Scientist: The target is the ST18 protein from Enterobacteriaceae, with this sequence: MNNNNGIVKNDSDWLTALDFVKDVKGSPKHLTFHIYQKNAFLHDFGSYWVLYIELNGDFRQVPTDTFIRLCNILAVSKEYKQMGIFQSNKKWYLCQLFNKDNNHRANMSKAIMQHTLASLLDKQFDKLEQASTSDTTMPPTHLFSDIGRIV

The starting minibinder is: MKLEDLKKLGKKIVEELKKMKEEEIFEELNKVNLALIEKAKTKQELDNVKEVIEEMQDDIIDYLEEKS

In silico complex, binder last:
Amino acid sequence: MNNNNGIVKNDSDWLTALDFVKDVKGSPKHLTFHIYQKNAFLHDFGSYWVLYIELNGDFRQVPTDTFIRLCNILAVSKEYKQMGIFQSNKKWYLCQLFNKDNNHRANMSKAIMQHTLASLLDKQFDKLEQASTSDTTMPPTHLFSDIGRIV
Amino acid sequence: MKLEDLKKLGKKIVEELKKMKEEEIFEELNKVNLALIEKAKTKQELDNVKEVIEEMQDDIIDYLEEKS
């Protein structure tokens, strides 16, 4: 059945086909799960899904310098430019829109890239926060370039 | 730019973004965010830009939910 329709409504099988996606729960409208060790959820908006991957810690009160650096990473990175940031209460999320007419392989690749960035951001934000709190007057511009090259 | 002027600009930006295909909105928002950041000259202006970016992102997510 699914193979005869290039788009399978409410069919998120591409997500559960990923080896590192575990503990999938909920309904087709709202699935919660883990991507490796990160909390994540997929919300069905009808015409598309949005995948949210939680970033580490309680970033509700993220310092301005850290927030700005994330914005720069998203704006200059060819691989990540279609991802967004969402803040809700105590948490940050990296989010990305998934069209329902994408094939499963394309969606799997997009989810892998999204998790890759989320993992790199957790590591880089700890490093950038230390630089900001150590009385550094301005972070070097190359820090943003390095993050883009890492991916 | 004063915070109130930035907020007005942010609302106009969101209205323009709503005219785009949904899959393109984040890419364009990220470009606009960078442009706003690059224009800020002081710590206070960066704080103001952060607040407006946060509001635009919330508005875009709310819009995407409303379309569903």

All structures and changes in binding here come from computation, not measurement.

The first design combines Q57N and I61L in the binder's third helix. What happens?

Colleague: Computed binding goes down sharply. Gln57 rests against target Ile85, whereas Asn57 hydrogen-bonds to its backbone, and Leu61 meets target Phe86 as Ile61 does. These contacts don't explain so large a loss.

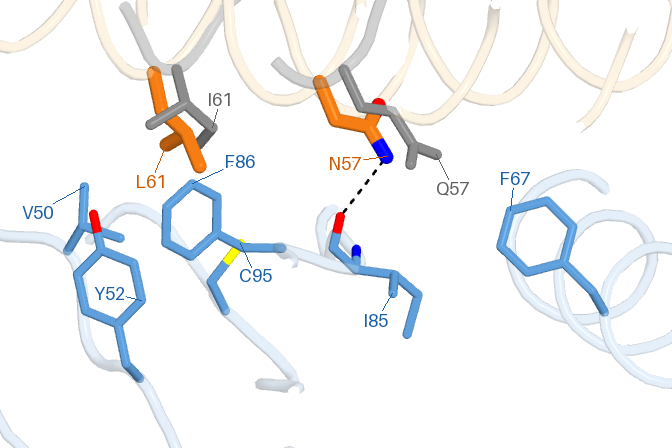
Q57N and I61L near target Tyr52, Ile85 and Phe86, with old side chains gray, new ones orange and target residues blue. Dashes in these pictures mark polar contacts in a single prediction; the description keeps to bonds found in a majority of the models.

Scientist: What about K50R with E65D, in the same helix?

Colleague: They are predicted to weaken binding greatly. Arg50 keeps target Phe67 but trades Thr64 for hydrogen bonds to the Phe59 and Val62 backbones. The shorter Asp65 only grazes target Phe45, which Glu65 lies against. Binder Ile53 and Glu54 also lose contacts, and neither mutation can be blamed alone.

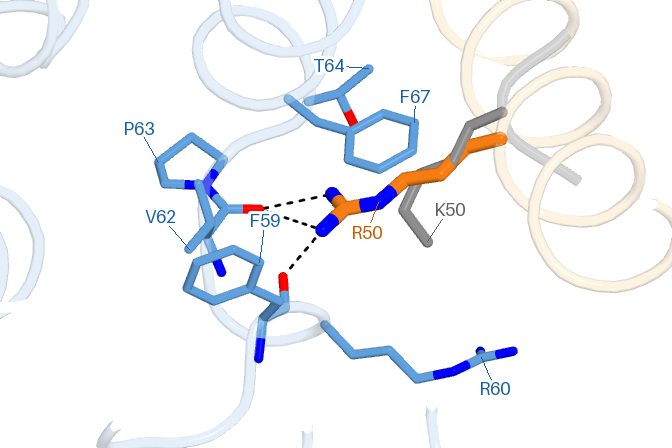
K50R beside target Phe59, Val62, Thr64 and Phe67.

Scientist: And Q57N by itself?

Colleague: It is expected to hurt, though less than with I61L. Packing against target Ile85 again gives way to a backbone hydrogen bond, and binder Ile53 leaves target Cys71. The bond may not repay the lost packing in this setting.

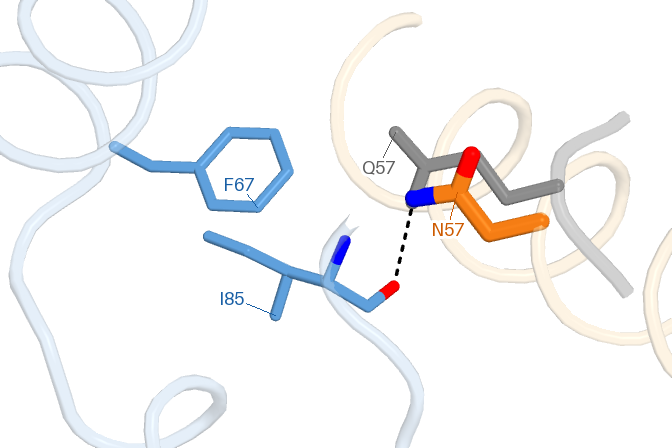
Q57N with target Phe67 and Ile85.

Scientist: How do L64F and E65I fare, near the end of that helix?

Colleague: They are predicted to diminish binding. Phe64 still touches target Phe45 and Tyr48, but the hydrogen bond from its backbone to Tyr48 disappears. Ile65 gives up target Phe45 and finds no lasting partner. Extra packing by binder Phe26 and Gln57 apparently doesn't compensate.

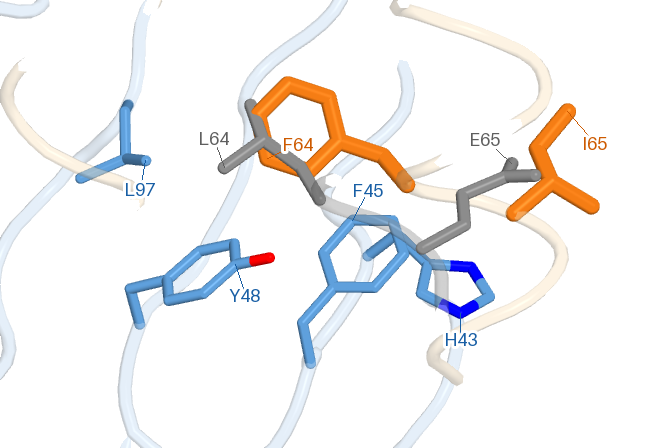
L64F and E65I near target His43, Phe45 and Tyr48.

Scientist: Next is E23R in the second helix, with D58V in the third.

Colleague: Computed binding goes down, so the starting design remains the running best. Glu23 hardly reaches the target, while Arg23 forms a salt bridge with target Asp101 and bonds through its backbone to Gln82. Position 58 stays marginal. However, binder Ile53 and Leu64 lose packing against target Cys71 and Tyr48, respectively, which may outweigh the polar gains.

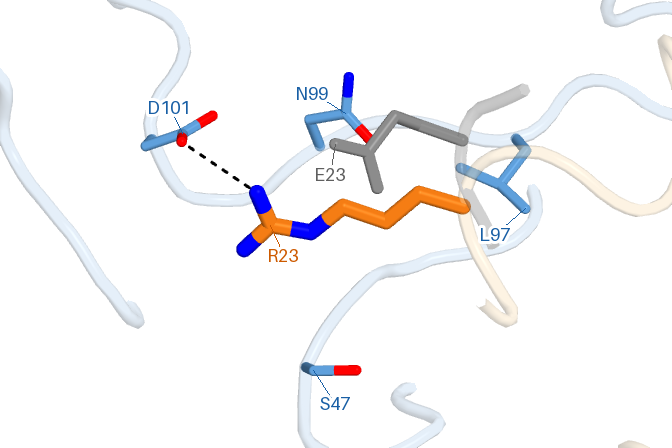
E23R near target Leu97, Asn99 and Asp101.

Scientist: What do E54F and I61L do in the third helix?

Colleague: They are predicted to strengthen binding, and both enter the running best. Glu54 lies against target Phe67 and Gln87, whereas Phe54 nestles among target Phe59, Arg60, Phe67 and Trp92. A ring plausibly suits that largely aromatic patch better than a carboxylate, which is costly to bury. Leu61 keeps target Phe86 and adds Tyr52, and binder Phe26 gains packing too. This design doesn't isolate either mutation's share.

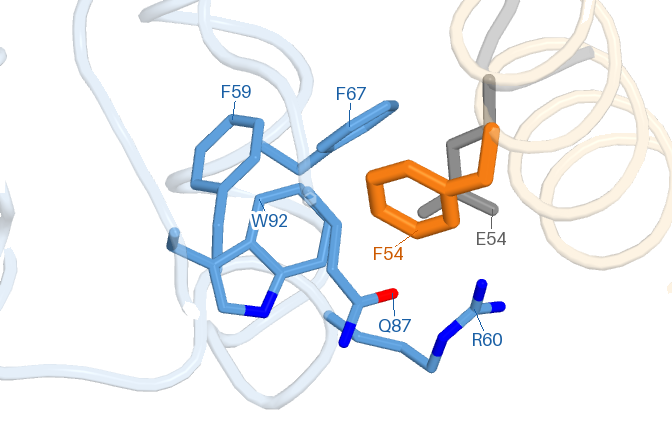
E54F among target Phe59, Arg60, Phe67 and Trp92.

Scientist: How does Q57N behave on this background?

Colleague: Here it is predicted to boost binding, and it is carried forward. Asn57 stays against target Phe86 but lacks the bond that Gln57 now makes to the Ile85 backbone. Binder Glu65 gains a hydrogen bond to target Tyr52, while binder Lys50 loses its bonds to the target backbone. That exchange offers no clear explanation, but the reversal suggests that the best residue at 57 depends on its helical neighbours, 54 and 61.

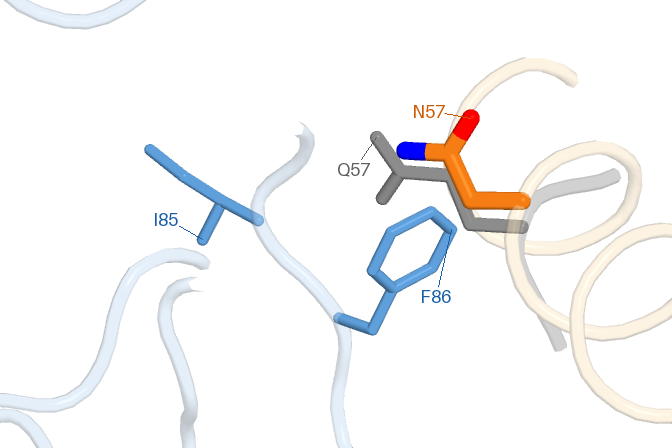
Q57N beside target Ile85 and Phe86.

Scientist: What about N30F, in the second helix?

Colleague: It is expected to hurt badly. Asn30 sits against target Leu74 and Ala75 and hydrogen-bonds to the backbones of Leu74, Lys81 and Met83. With Phe30, the binder can't be placed reliably. A phenyl ring cannot make those bonds and is probably too bulky for the site.

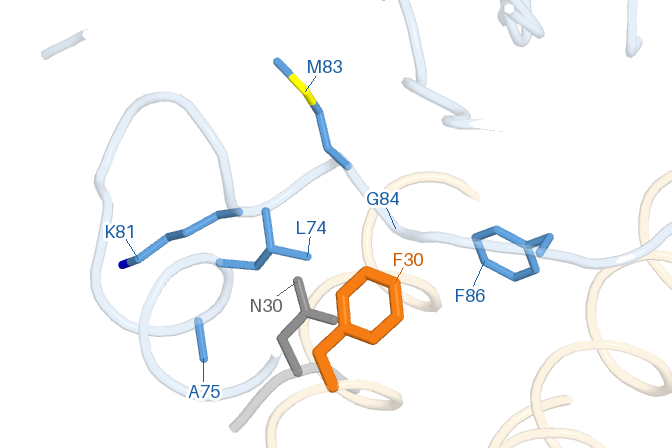
N30F with target Leu74, Ala75, Lys81 and Met83.

Scientist: What comes of L61E in the third helix, with S68Y at the binder's tail?

Colleague: Computed binding stays about level, and neither mutation is kept. Glu61 holds on to target Phe86 but exchanges Tyr52 for Ser88. Where Ser68 touches target Phe45, the larger Tyr68 also reaches Lys29 and His43, and hydrogen-bonds to target Lys29 and His30. Meanwhile, binder Glu51 loses its salt bridge with target Arg60, and binder Glu65 leaves target Phe45. The gains and losses may simply cancel.

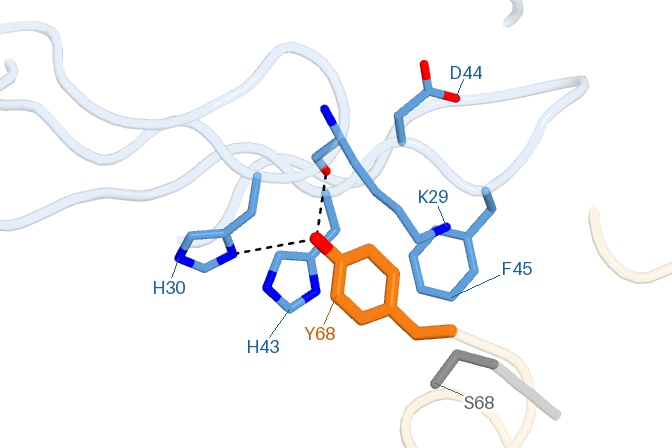
S68Y near target Lys29, His30, His43 and Phe45, with the old binder overlaid on the new pose.

Scientist: And N30F together with L61S?

Colleague: Computed binding falls steeply, and the binder's position is uncertain. Besides losing the Asn30 amide, this design swaps the leucine against target Tyr52 and Phe86 for a small polar residue. N30F alone causes a large predicted drop, so serine's share is unknown.

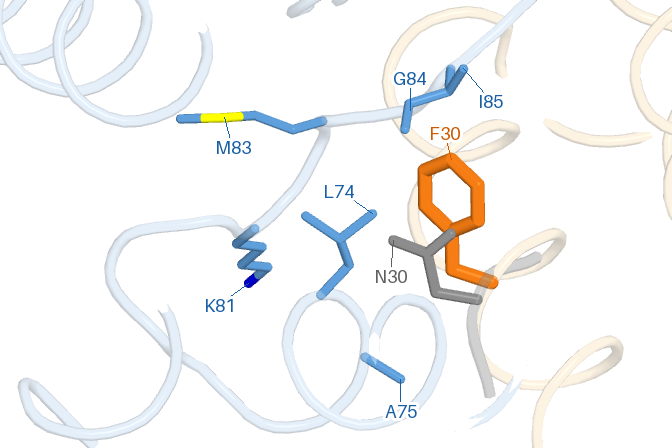
N30F beside target Leu74, Ala75, Lys81, Met83 and Ile85.

Scientist: Suppose N30F is paired with K50S, in the third helix.

Colleague: That pair is predicted to diminish binding severely. Lys50 lies against target Phe67, which serine may be too short to reach, and Phe30 again cannot supply the bonds of Asn30. No trustworthy arrangement of the complex emerges, so the new contacts can't be described.

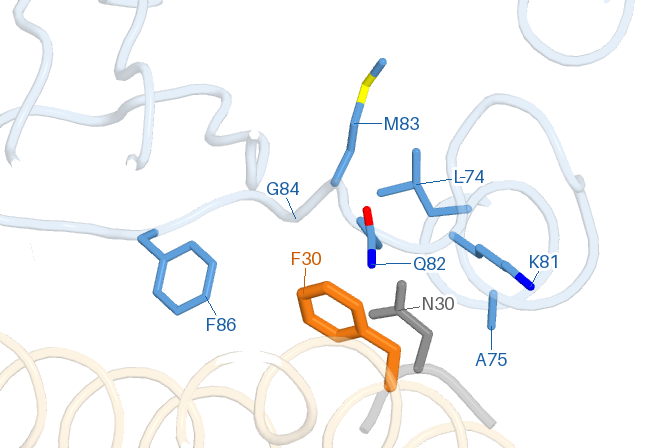
N30F near target Leu74, Ala75, Lys81, Met83 and Phe86.

Scientist: How about N30F with K50N?

Colleague: This too is predicted to weaken binding greatly, with no dependable placement of the binder. Asparagine lacks the length and charge of Lys50. Still, every design containing Phe30 fares similarly, which points to the replacement of Asn30 as the shared cause.

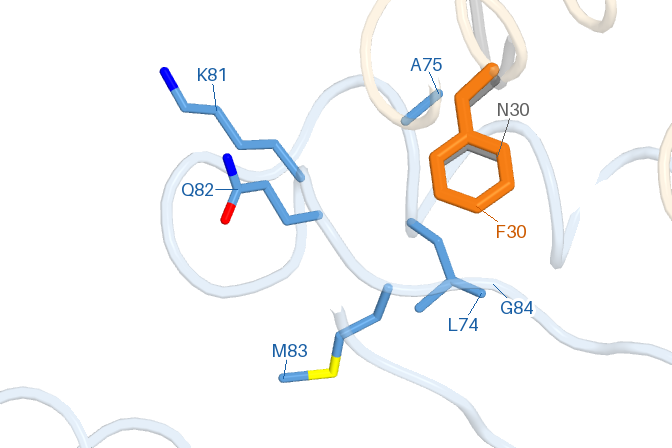
N30F among target Leu74, Ala75, Lys81, Gln82 and Met83.

Scientist: What does E27Q do, in the second helix?

Colleague: It leaves predicted binding essentially unchanged, so the running best keeps Glu27. Glutamate forms a salt bridge with target Lys81. Neutral Gln27 loses that but still lies against the lysine, and their backbones hydrogen-bond, while binder Asn30 gives up its own bond to that residue. The charge pair appears dispensable when a side chain of similar shape preserves the packing.

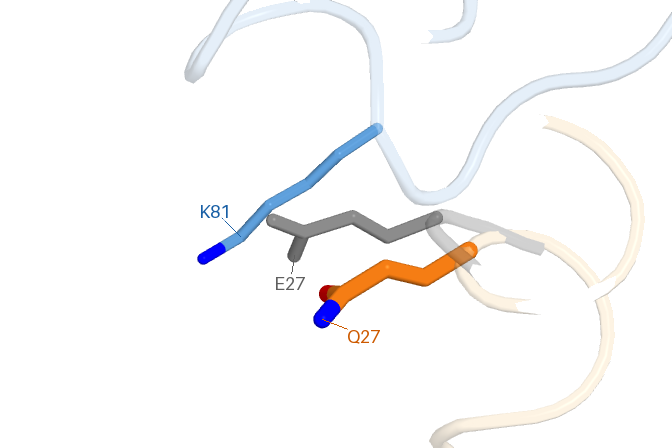
E27Q beside target Lys81.

Scientist: And L46K with D58K, both in the third helix?

Colleague: Computed binding goes up, and both join the running best. Leu46 touches target Thr64 and Ile68, while Lys46 keeps only Ile68. Lys58, like Asp58, just brushes target Gln87. Farther away, binder Glu22 and Glu23 gain hydrogen bonds to target Tyr48 and Ser47, respectively, though some other contacts are lost. Contacts at the mutated positions don't explain the gain. The lysines might help by offsetting the binder's many acidic residues, but that is conjecture, and neither can be credited separately.

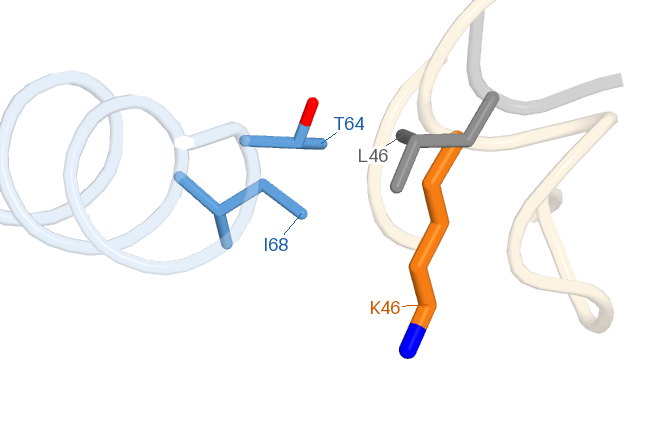
L46K next to target Thr64 and Ile68.

Scientist: How do K50S and E65D fare, in the same helix?

Colleague: They are expected to hurt a great deal. In the running best, Lys50 hydrogen-bonds to the backbones of target Arg60 and Val62 and lies along Thr64 and Phe67. Binder Glu65 rests against target Phe45 and bonds to Tyr52. With both shortened, the binder has no reliable position, even with Asn30 intact. Reach probably matters at one or both sites.

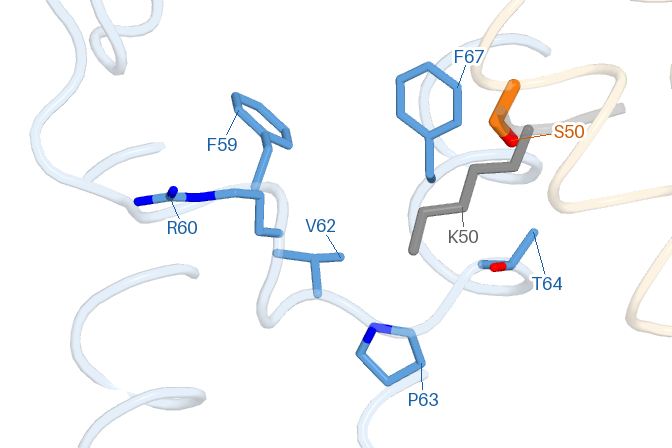
K50S near target Arg60, Val62, Thr64 and Phe67.

Scientist: What happens with F54Y and L61S, also in that helix?

Colleague: Computed binding goes down by a wide margin. Tyr54 retains target Arg60 and Trp92 but loses Phe67, and Ser61 retains target Phe86 but loses Tyr52. Binder Glu23 and Glu65 shed contacts as well. The added hydroxyl may fit the aromatic patch poorly, or serine may be too small to replace leucine; this design can't separate the two.

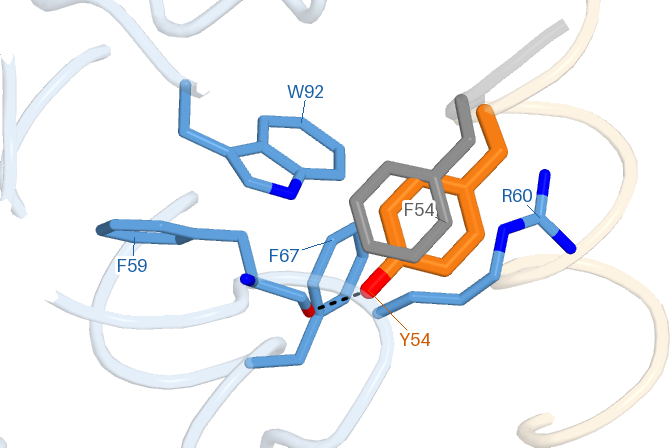
F54Y among target Phe59, Arg60, Phe67 and Trp92.

Scientist: Which design is best overall?

Colleague: The one carrying L46K, E54F, Q57N, D58K and I61L. It is predicted to bind far better than the start, and its interface is modelled with confidence. Its sequence is: MKLEDLKKLGKKIVEELKKMKEEEIFEELNKVNLALIEKAKTKQEKDNVKEVIFEMNKDILDYLEEKS

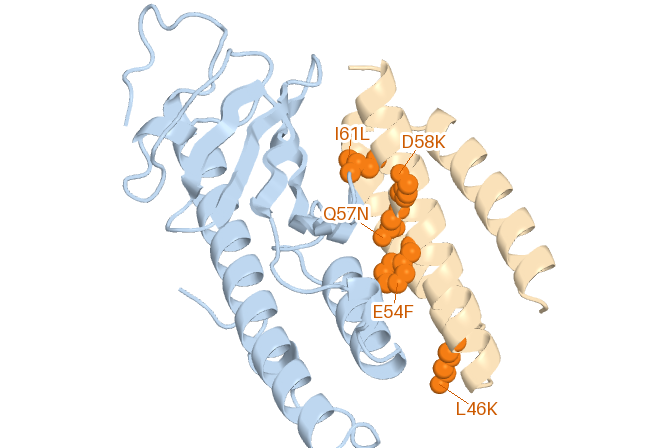
The whole final complex, with the target pale blue, the binder pale orange and the side chains that differ from the start as orange spheres.

Scientist: So what does this target want from a binder?

Colleague: The predictions favor two helices that combine nonpolar packing with hydrogen bonds to the target's backbone. On the binder's second helix, that means a compact amide at 30, bonding to target Lys81 and Met83. Around it, the ring of Phe26 covers target Phe86 and its neighbours, while binder Leu34 and Ile37 lie along a target helix.

On the third helix, they favor phenylalanine at 54, against target Phe67 and Trp92, together with leucine at 61, against target Tyr52 and Phe86. Asn57 is expected to help only once that pair is present. The long polar side chains of Lys50 and Glu65 look worth keeping, and lysines at 46 and 58 are favored jointly.

The predictions argue against a bulky ring at 30, shortening 50 and 65 together, and the pairs K50R with E65D, L64F with E65I, and F54Y with L61S. Added contacts at the edges, as with Arg23 or Tyr68, bring no predicted gain in designs that lose packing elsewhere.